Q: A lone phenylalanine stands out among the mostly polar side chains near the N-terminus of PasA, a protein from Marinobacter. What does a minibinder need in order to fit that site?

The target sequence is: MSAQWQSLVSQKLFLAGRLATLAGEQESPGDAEASLQGAIELALRGRQLILALIARYYQDKKAMPESIAALAEITGGCAEIEWLEALASTPGSWWNHLDQLEATQSEPPQQRKTVSNDNIIAVSAAPGPDRSARTLQQSLAAMKTFLAELGERHAEW

The starting binder is: GAREKLERAREKLREAVGTASGSELLELIVELSIKVERVDDFDLGREAIEEAREIVDSIDDPEVEEAMETTRFDLDIGEAMVDDAEAQQ

The two are predicted to dock like this:
């Protein structure tokens, strides 16, 4: 049962990686963007399925949590929740990177503004998320490592 | 190591043939496919996948036919992962 969920996550991550590679090979900007957005969507699906997999390890066979908070409610808190929360708050982590990419997929572009308590002057905002195929591949590799470690902790083999 | 885990999964699957239900065999095959992902002996990985395909094809149980097709797809993806890993060496 959990092996099928782990396999499903692994397949999503593999396919996302294939689309990220394809995006880097396109000469047409439209084809590159389509491939990249497809890769991002598959990676985001893989992330959601990791949460579903954790729910299965904690004996909830039906849950499809969409957030760390929702998963925490289902499991009553567990080591995986702390692990994911640390990732979410860590710049450069795969979770944090996917949060940034999710925003680009879900919202129209908006001008960023920083308000100083002493000045009106906008401070130079950090660049938008790194949407490159290479950085996406790095996050996918980190997700595969996370998935492998998750599987080892639960000894489902 | 990864090779040892794959070989244990293969042995467990072989021991289950003839005694386990079709559903149980398919679960063992999915577990095996996950372990194929981890090996750097690509010929061994392909051999394991082919053995698993033969076992799927041997299941005569109409109630698991949808699961058999899903499992065949899982094995196809597993083989693609092996091919991709080999190409990247």
């Amino acid at each position: 049962m959990s092996a099928q969920w782990q396999s499903l996550v692994s397949q999503k991550l593999f396919l996302a990686g294939r689309l990220a590679t394809l995006a880097g090979e396109q000469e047409s900007p439209g084809d590159a963007e389509a491939s990249l957005q497809g890769a991002i969507e598959l990676a985001l699906r893989g992330r959601q399925l990791i949460l579903a997999l954790i729910a299965r390890y904690y004996q909830d066979k039906k849950a499809m949590p969409e957030s760390i908070a929702a998963l925490a409610e289902i499991t009553g808190g567990c080591a995986e929740i702390e692990w994911l929360e640390a990732l979410a708050s860590t710049p450069g982590s795969w979770w944090n990177h996917l949060d940034q990419l999710e925003a680009t997929q879900s919202e129209p572009p908006q001008q960023r503004k920083t308000v100083s308590n002493d000045n009106i002057i906008a401070v130079s905002a950090a660049p938008g998320p790194d949407r490159s195929a290479r950085t996406l591949q790095q996050s996918l590799a980190a997700m595969k490592t996370f998935l492998a470690e998750l599987g080892e902790r639960h000894a489902e083999w | 190591g990864a090779r040892e885990k794959l070989e244990r999964a293969r042995e467990k699957l072989r021991e289950a043939v003839g005694t386990a239900s079709g559903s149980e065999l398919l679960e063992l095959i999915v577990e095996l496919s996950i372990k194929v992902e981890r090996v750097d002996d690509f010929d061994l990985g392909r051999e394991a996948i082919e053995e698993a395909r033969e076992i799927v094809d041997s299941i005569d149980d109409p109630e698991v036919e949808e699961a058999m097709e899903t499992t065949r797809f899982d094995l196809d993806i597993g083989e693609a992962m092996v091919d991709d890993a080999e190409a990247q060496q």

A: All structures and binding effects here are computed predictions, not measurements. The binder begins with helices 2 and 4 against the target's N-terminal helix, which carries that phenylalanine, F14. Each trial changes binder residues in the template, meaning the best design so far.

Q: Is L26K/V30G good or bad for binding?

A: Good, by a large predicted margin, and it becomes the template. Both positions are on helix 2. L26 has no stable contact, whereas lysine rests against target Q4. V30 presses on target A3 and Q4, while glycine only grazes A3 and S7. Binder E27 gains a hydrogen bond to the backbone of target A3, so removing the valine may let the helix settle closer, though this trial cannot divide the credit.

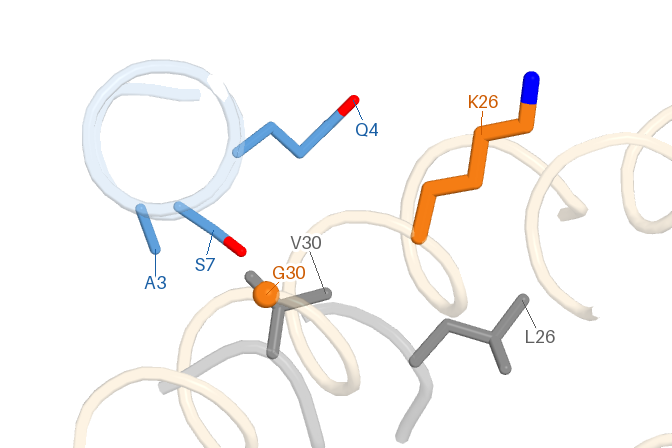
V30G and L26K near target A3, Q4 and S7, with old side chains gray, new ones orange and target residues blue. Only one of the repeated predictions is pictured each time, with dashes for its possible hydrogen bonds; the description keeps to bonds found in a majority of the models.

Q: Does E27F/D74E bring about stronger binding than the template's?

A: No, predicted binding weakens greatly. Binder E27 hydrogen-bonds to target Q4 and the backbone of M1, S2 and A3. Phenylalanine cannot make those bonds and only lies against M1. On helix 4, E74 keeps a backbone hydrogen bond with target Q11, so position 27 looks the likelier cause.

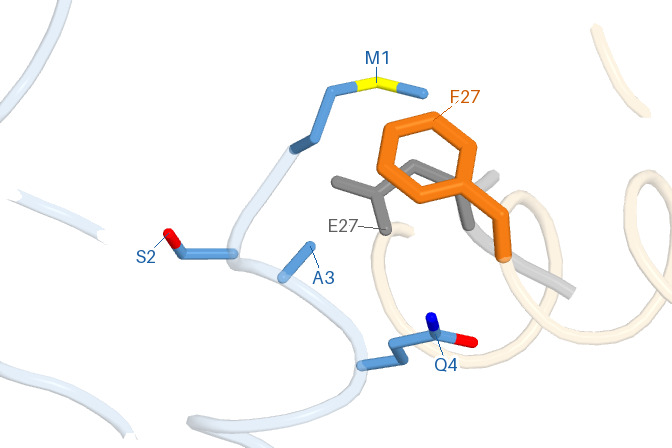
E27F beside target M1, S2, A3 and Q4.

Q: Would E27R/M81L count as affinity-maturing?

A: No, it sharply erodes predicted affinity. The variant has no reliable placement, so its contacts are unknown. Arginine reverses a charge that probably suits the backbone NH groups at the start of the target helix. Leucine replaces a flexible helix 4 methionine that spans target S10, Q11 and F14. Either could hurt.

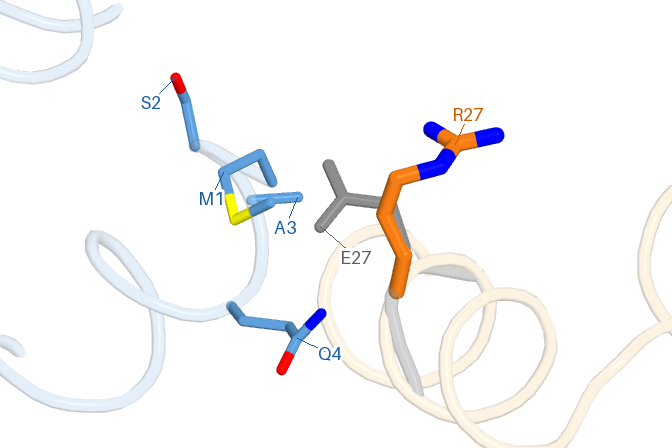
E27R laid onto the earlier design's pose, with target M1, S2, A3 and Q4.

Q: Does I77N/M81L make this a weaker binder?

A: Yes, a much weaker one in the prediction. In the template, both helix 4 residues lie against target Q11 and F14. No trustworthy complex emerges for the variant, but polar asparagine plausibly covers an aromatic ring poorly. M81L may contribute too.

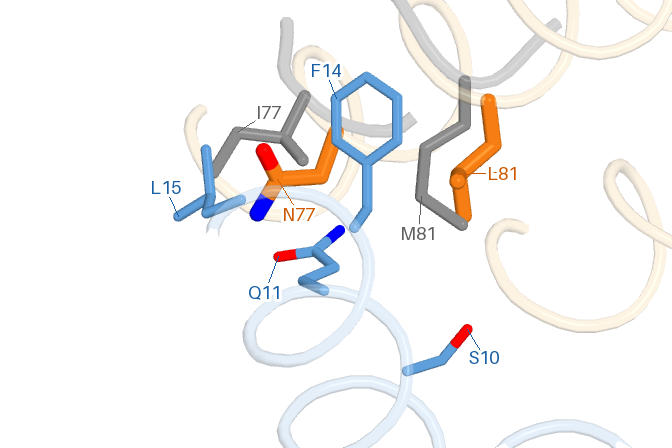
I77N and M81L overlaid on the earlier pose, with target S10, Q11, F14 and L15.

Q: Is D74N good or bad for binding?

A: Good, according to the prediction, and it joins the template. This helix 4 position keeps its backbone hydrogen bond with target Q11 and now also nestles against that residue. Farther along, binder D84 gains a salt bridge to target R18. A neutral amide, able both to donate and to accept hydrogen bonds, may suit the neighboring glutamine better than an acid does.

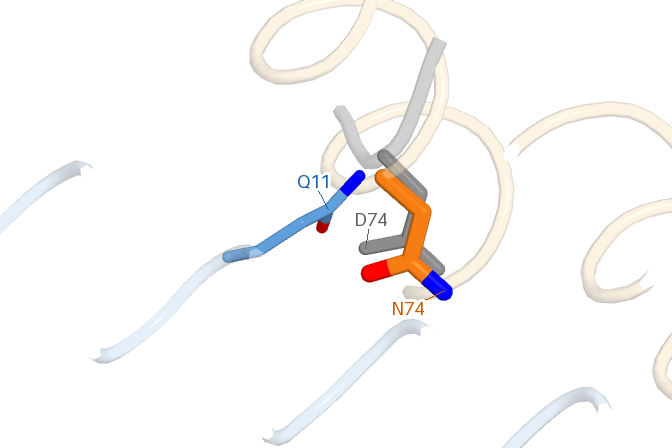
D74N next to target Q11.

Q: Does G30L/D84L give stronger binding than the template?

A: No, modelled binding is far weaker, with no dependable pose. Leucine at 30 adds bulk where glycine skims target A3, Q4 and S7. Leucine at 84 removes the charge of an aspartate that touches target F14 and pairs with R18. Crowding and the loss of that pairing are both reasonable suspects.

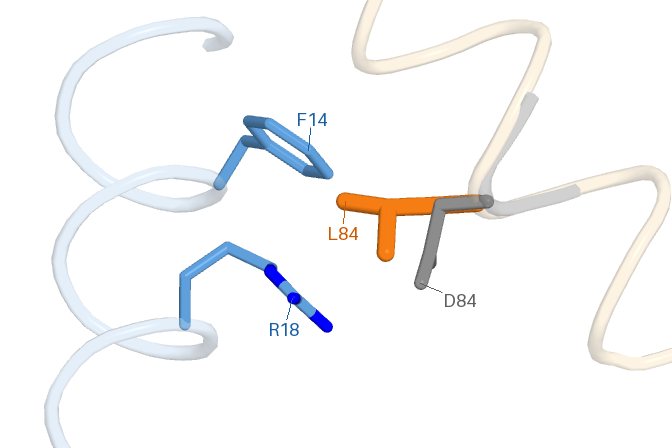
D84L placed on the earlier pose, beside target F14 and R18.

Q: Would E37K/A80V mature affinity?

A: No, computed affinity falls steeply, and the binder cannot be placed with confidence. E37 on helix 2 hydrogen-bonds to target S10, and lysine would replace that acceptor with a positively charged donor. A80 on helix 4 sits against target F14, where a branched valine might fit differently. Their effects cannot be separated.

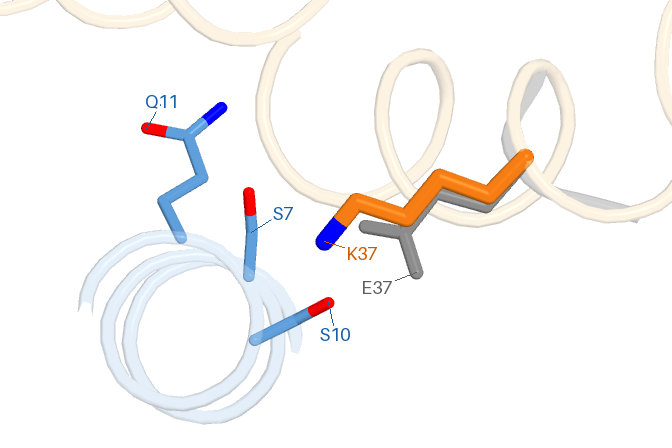
E37K overlaid on the earlier pose, with target S7, S10 and Q11.

Q: Does K26L/I77L weaken the binder?

A: Yes, it is predicted to be far weaker. Binder K26 only brushes target Q4, while I77 fits against target Q11 and F14. Leucine keeps position 77 hydrophobic but branches differently, so shape may matter there. With the lysine also gone and no credible pose to inspect, that remains a guess.

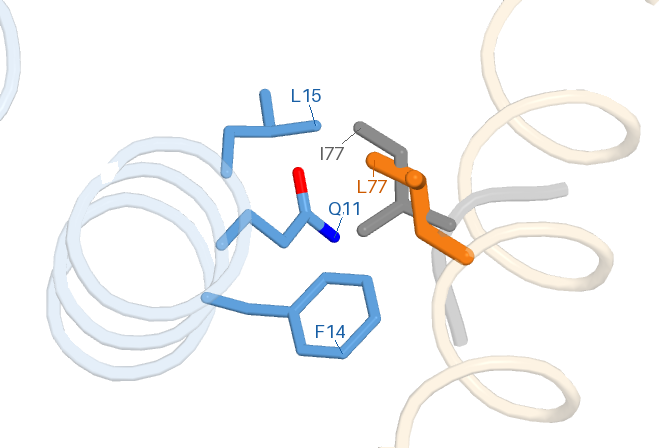
I77L among target Q11, F14 and L15.

Q: Good or bad for binding: E27Y/G78L?

A: Bad, as modelled. Tyrosine still lies against target M1 and A3 but loses the glutamate's hydrogen bonds to the backbone of S2, A3 and Q4. On helix 4, G78 grazes target Q11, whereas leucine finds no lasting contact, and binder N74 loses its backbone bond with Q11. The added bulk seems a poor trade for those bonds.

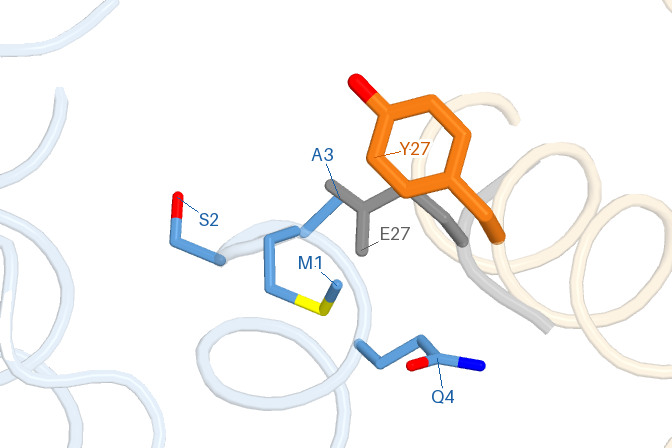
E27Y beside target M1, S2, A3 and Q4.

Q: Does S23D/R38Q bring about stronger binding?

A: Yes, stronger binding is predicted, and both helix 2 changes enter the template. S23 hardly reaches target M1 and Q4, while aspartate hydrogen-bonds to Q4. Glutamine at 38 gives up a salt bridge with target E152 and has no regular partner. Binder N74 also gains hydrogen bonds to target S7 and Q11. The new bonds may outweigh the lost bridge, but neither change is tested alone.

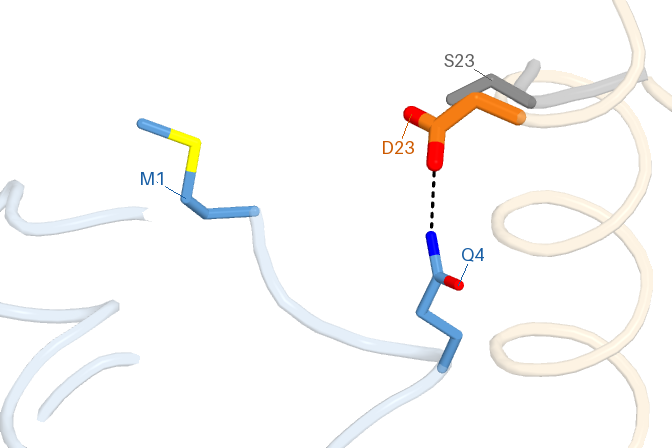
S23D near target M1 and Q4.

Q: Would A80I be considered an affinity-maturing change?

A: No, expected affinity stays about flat, so the template keeps alanine. Both side chains touch target F14, but with isoleucine here, binder I77 loses its own contact with the ring. One contact may simply be substituting for another.

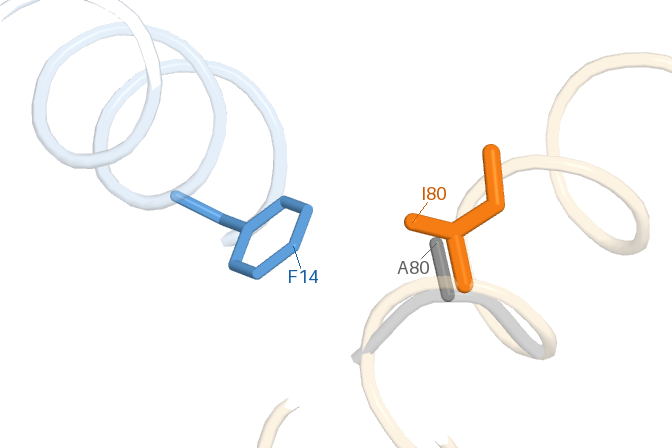
A80I against target F14.

Q: Does D23S/N74D make this a weaker binder?

A: Yes, far weaker by prediction. Both changes restore starting residues. Serine loses the hydrogen bond to target Q4, and aspartate loses those to target S7 and Q11, keeping only the backbone bond with Q11. Binder I34 also parts from target S7. This supports the value of those polar contacts and agrees with the trial of D74N alone.

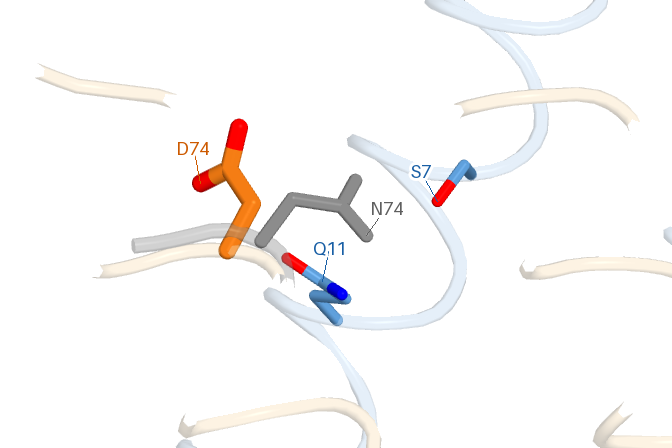
N74D with target S7 and Q11.

Q: Is K26L by itself good or bad for binding?

A: Bad, in the computed comparison, even though leucine lies more fully against target Q4 than lysine does. The losses appear elsewhere: binder D23 drops its hydrogen bond to target Q4, and binder N74 and I34 lose their bond and packing, respectively, with target S7. Leucine may nudge the binder out of alignment. Lysine therefore probably contributes to the earlier gain from L26K/V30G.

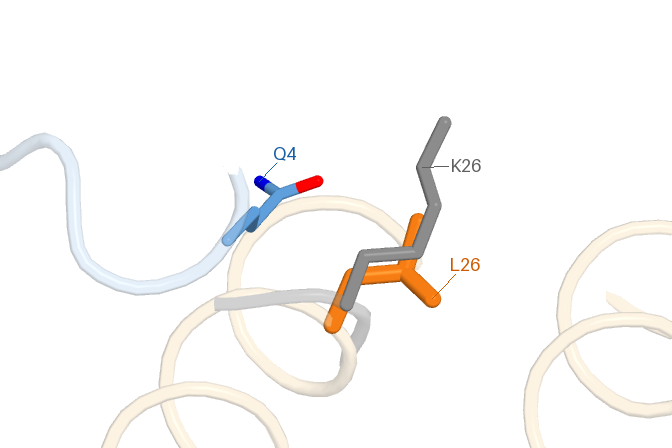
K26L next to target Q4.

Q: Does K26Q/M81W bind more strongly than the template?

A: No, predicted binding weakens greatly. Glutamine brushes target Q4 much as lysine does. Tryptophan keeps the methionine's contact with target F14 but not with Q11, and binder N74 loses hydrogen bonds to target S7 and Q11. The large ring may disturb the seating of helix 4, although losing the lysine could also matter.

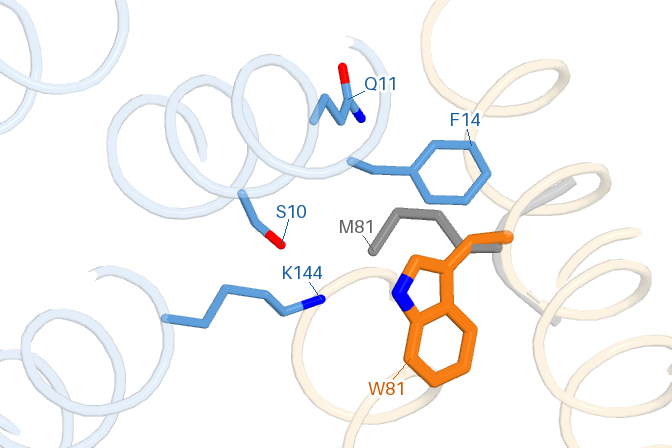
M81W with target S10, Q11, F14 and K144.

Q: Would D23N/D84F count as affinity-maturing?

A: No, it erodes modelled affinity severely. Asparagine still hydrogen-bonds to target Q4. Phenylalanine lies against target F14 and R18 but cannot form the aspartate's salt bridge, and binder I77 loses touch with F14. The missing bridge is a plausible cause, though both changes remove a negative charge.

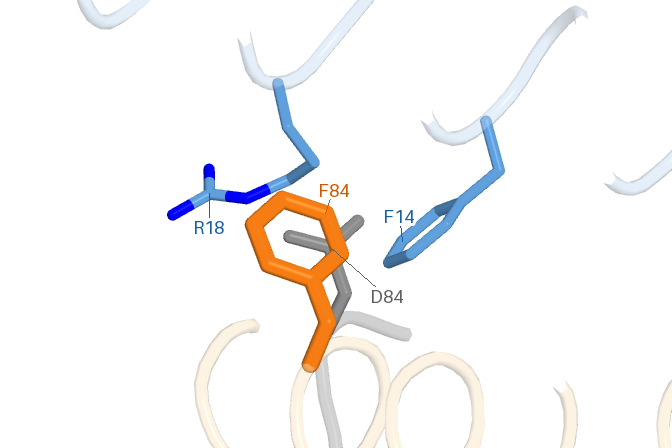
D84F beside target F14 and R18.

Q: Which design is best overall?

A: The template carrying S23D/L26K/V30G/R38Q/D74N. It is predicted to bind far better than the starting design, and its interface is modelled with confidence.

Its sequence is: GAREKLERAREKLREAVGTASGDELKELIGELSIKVEQVDDFDLGREAIEEAREIVDSIDDPEVEEAMETTRFNLDIGEAMVDDAEAQQ

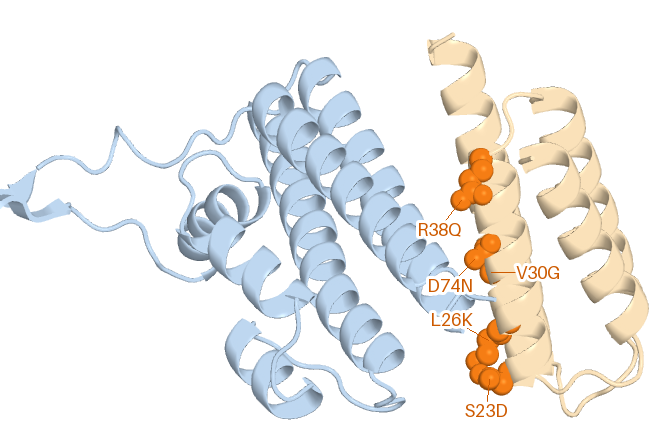
The whole final complex, with the target pale blue, the binder pale orange and side chains that differ from the start as orange spheres.

Q: What does this target want from a binder?

A: On binder helix 2, the predictions favor hydrogen-bond acceptors: D23 for target Q4, E27 for Q4 and the N-terminal backbone, and E37 for target S10. Binder I34, never varied, supplies packing against target A3, Q6 and S7. Lysine is preferred to leucine at 26, and a tiny residue seems to suit 30.

On helix 4, they favor an amide at 74 for target S7 and Q11, moderately sized hydrophobic residues at 77, 80 and 81 around target F14, and an acid at 84 for target R18. Position 80 accepts isoleucine without benefit.

They disfavor designs with aromatic or positive residues at 27, bulk at 30, lysine at 37, an acid at 74, the tested replacements for I77 and M81, or a hydrophobic residue at 84. Most of those warnings come from paired changes, so they apply more firmly to the pairs than to any single position.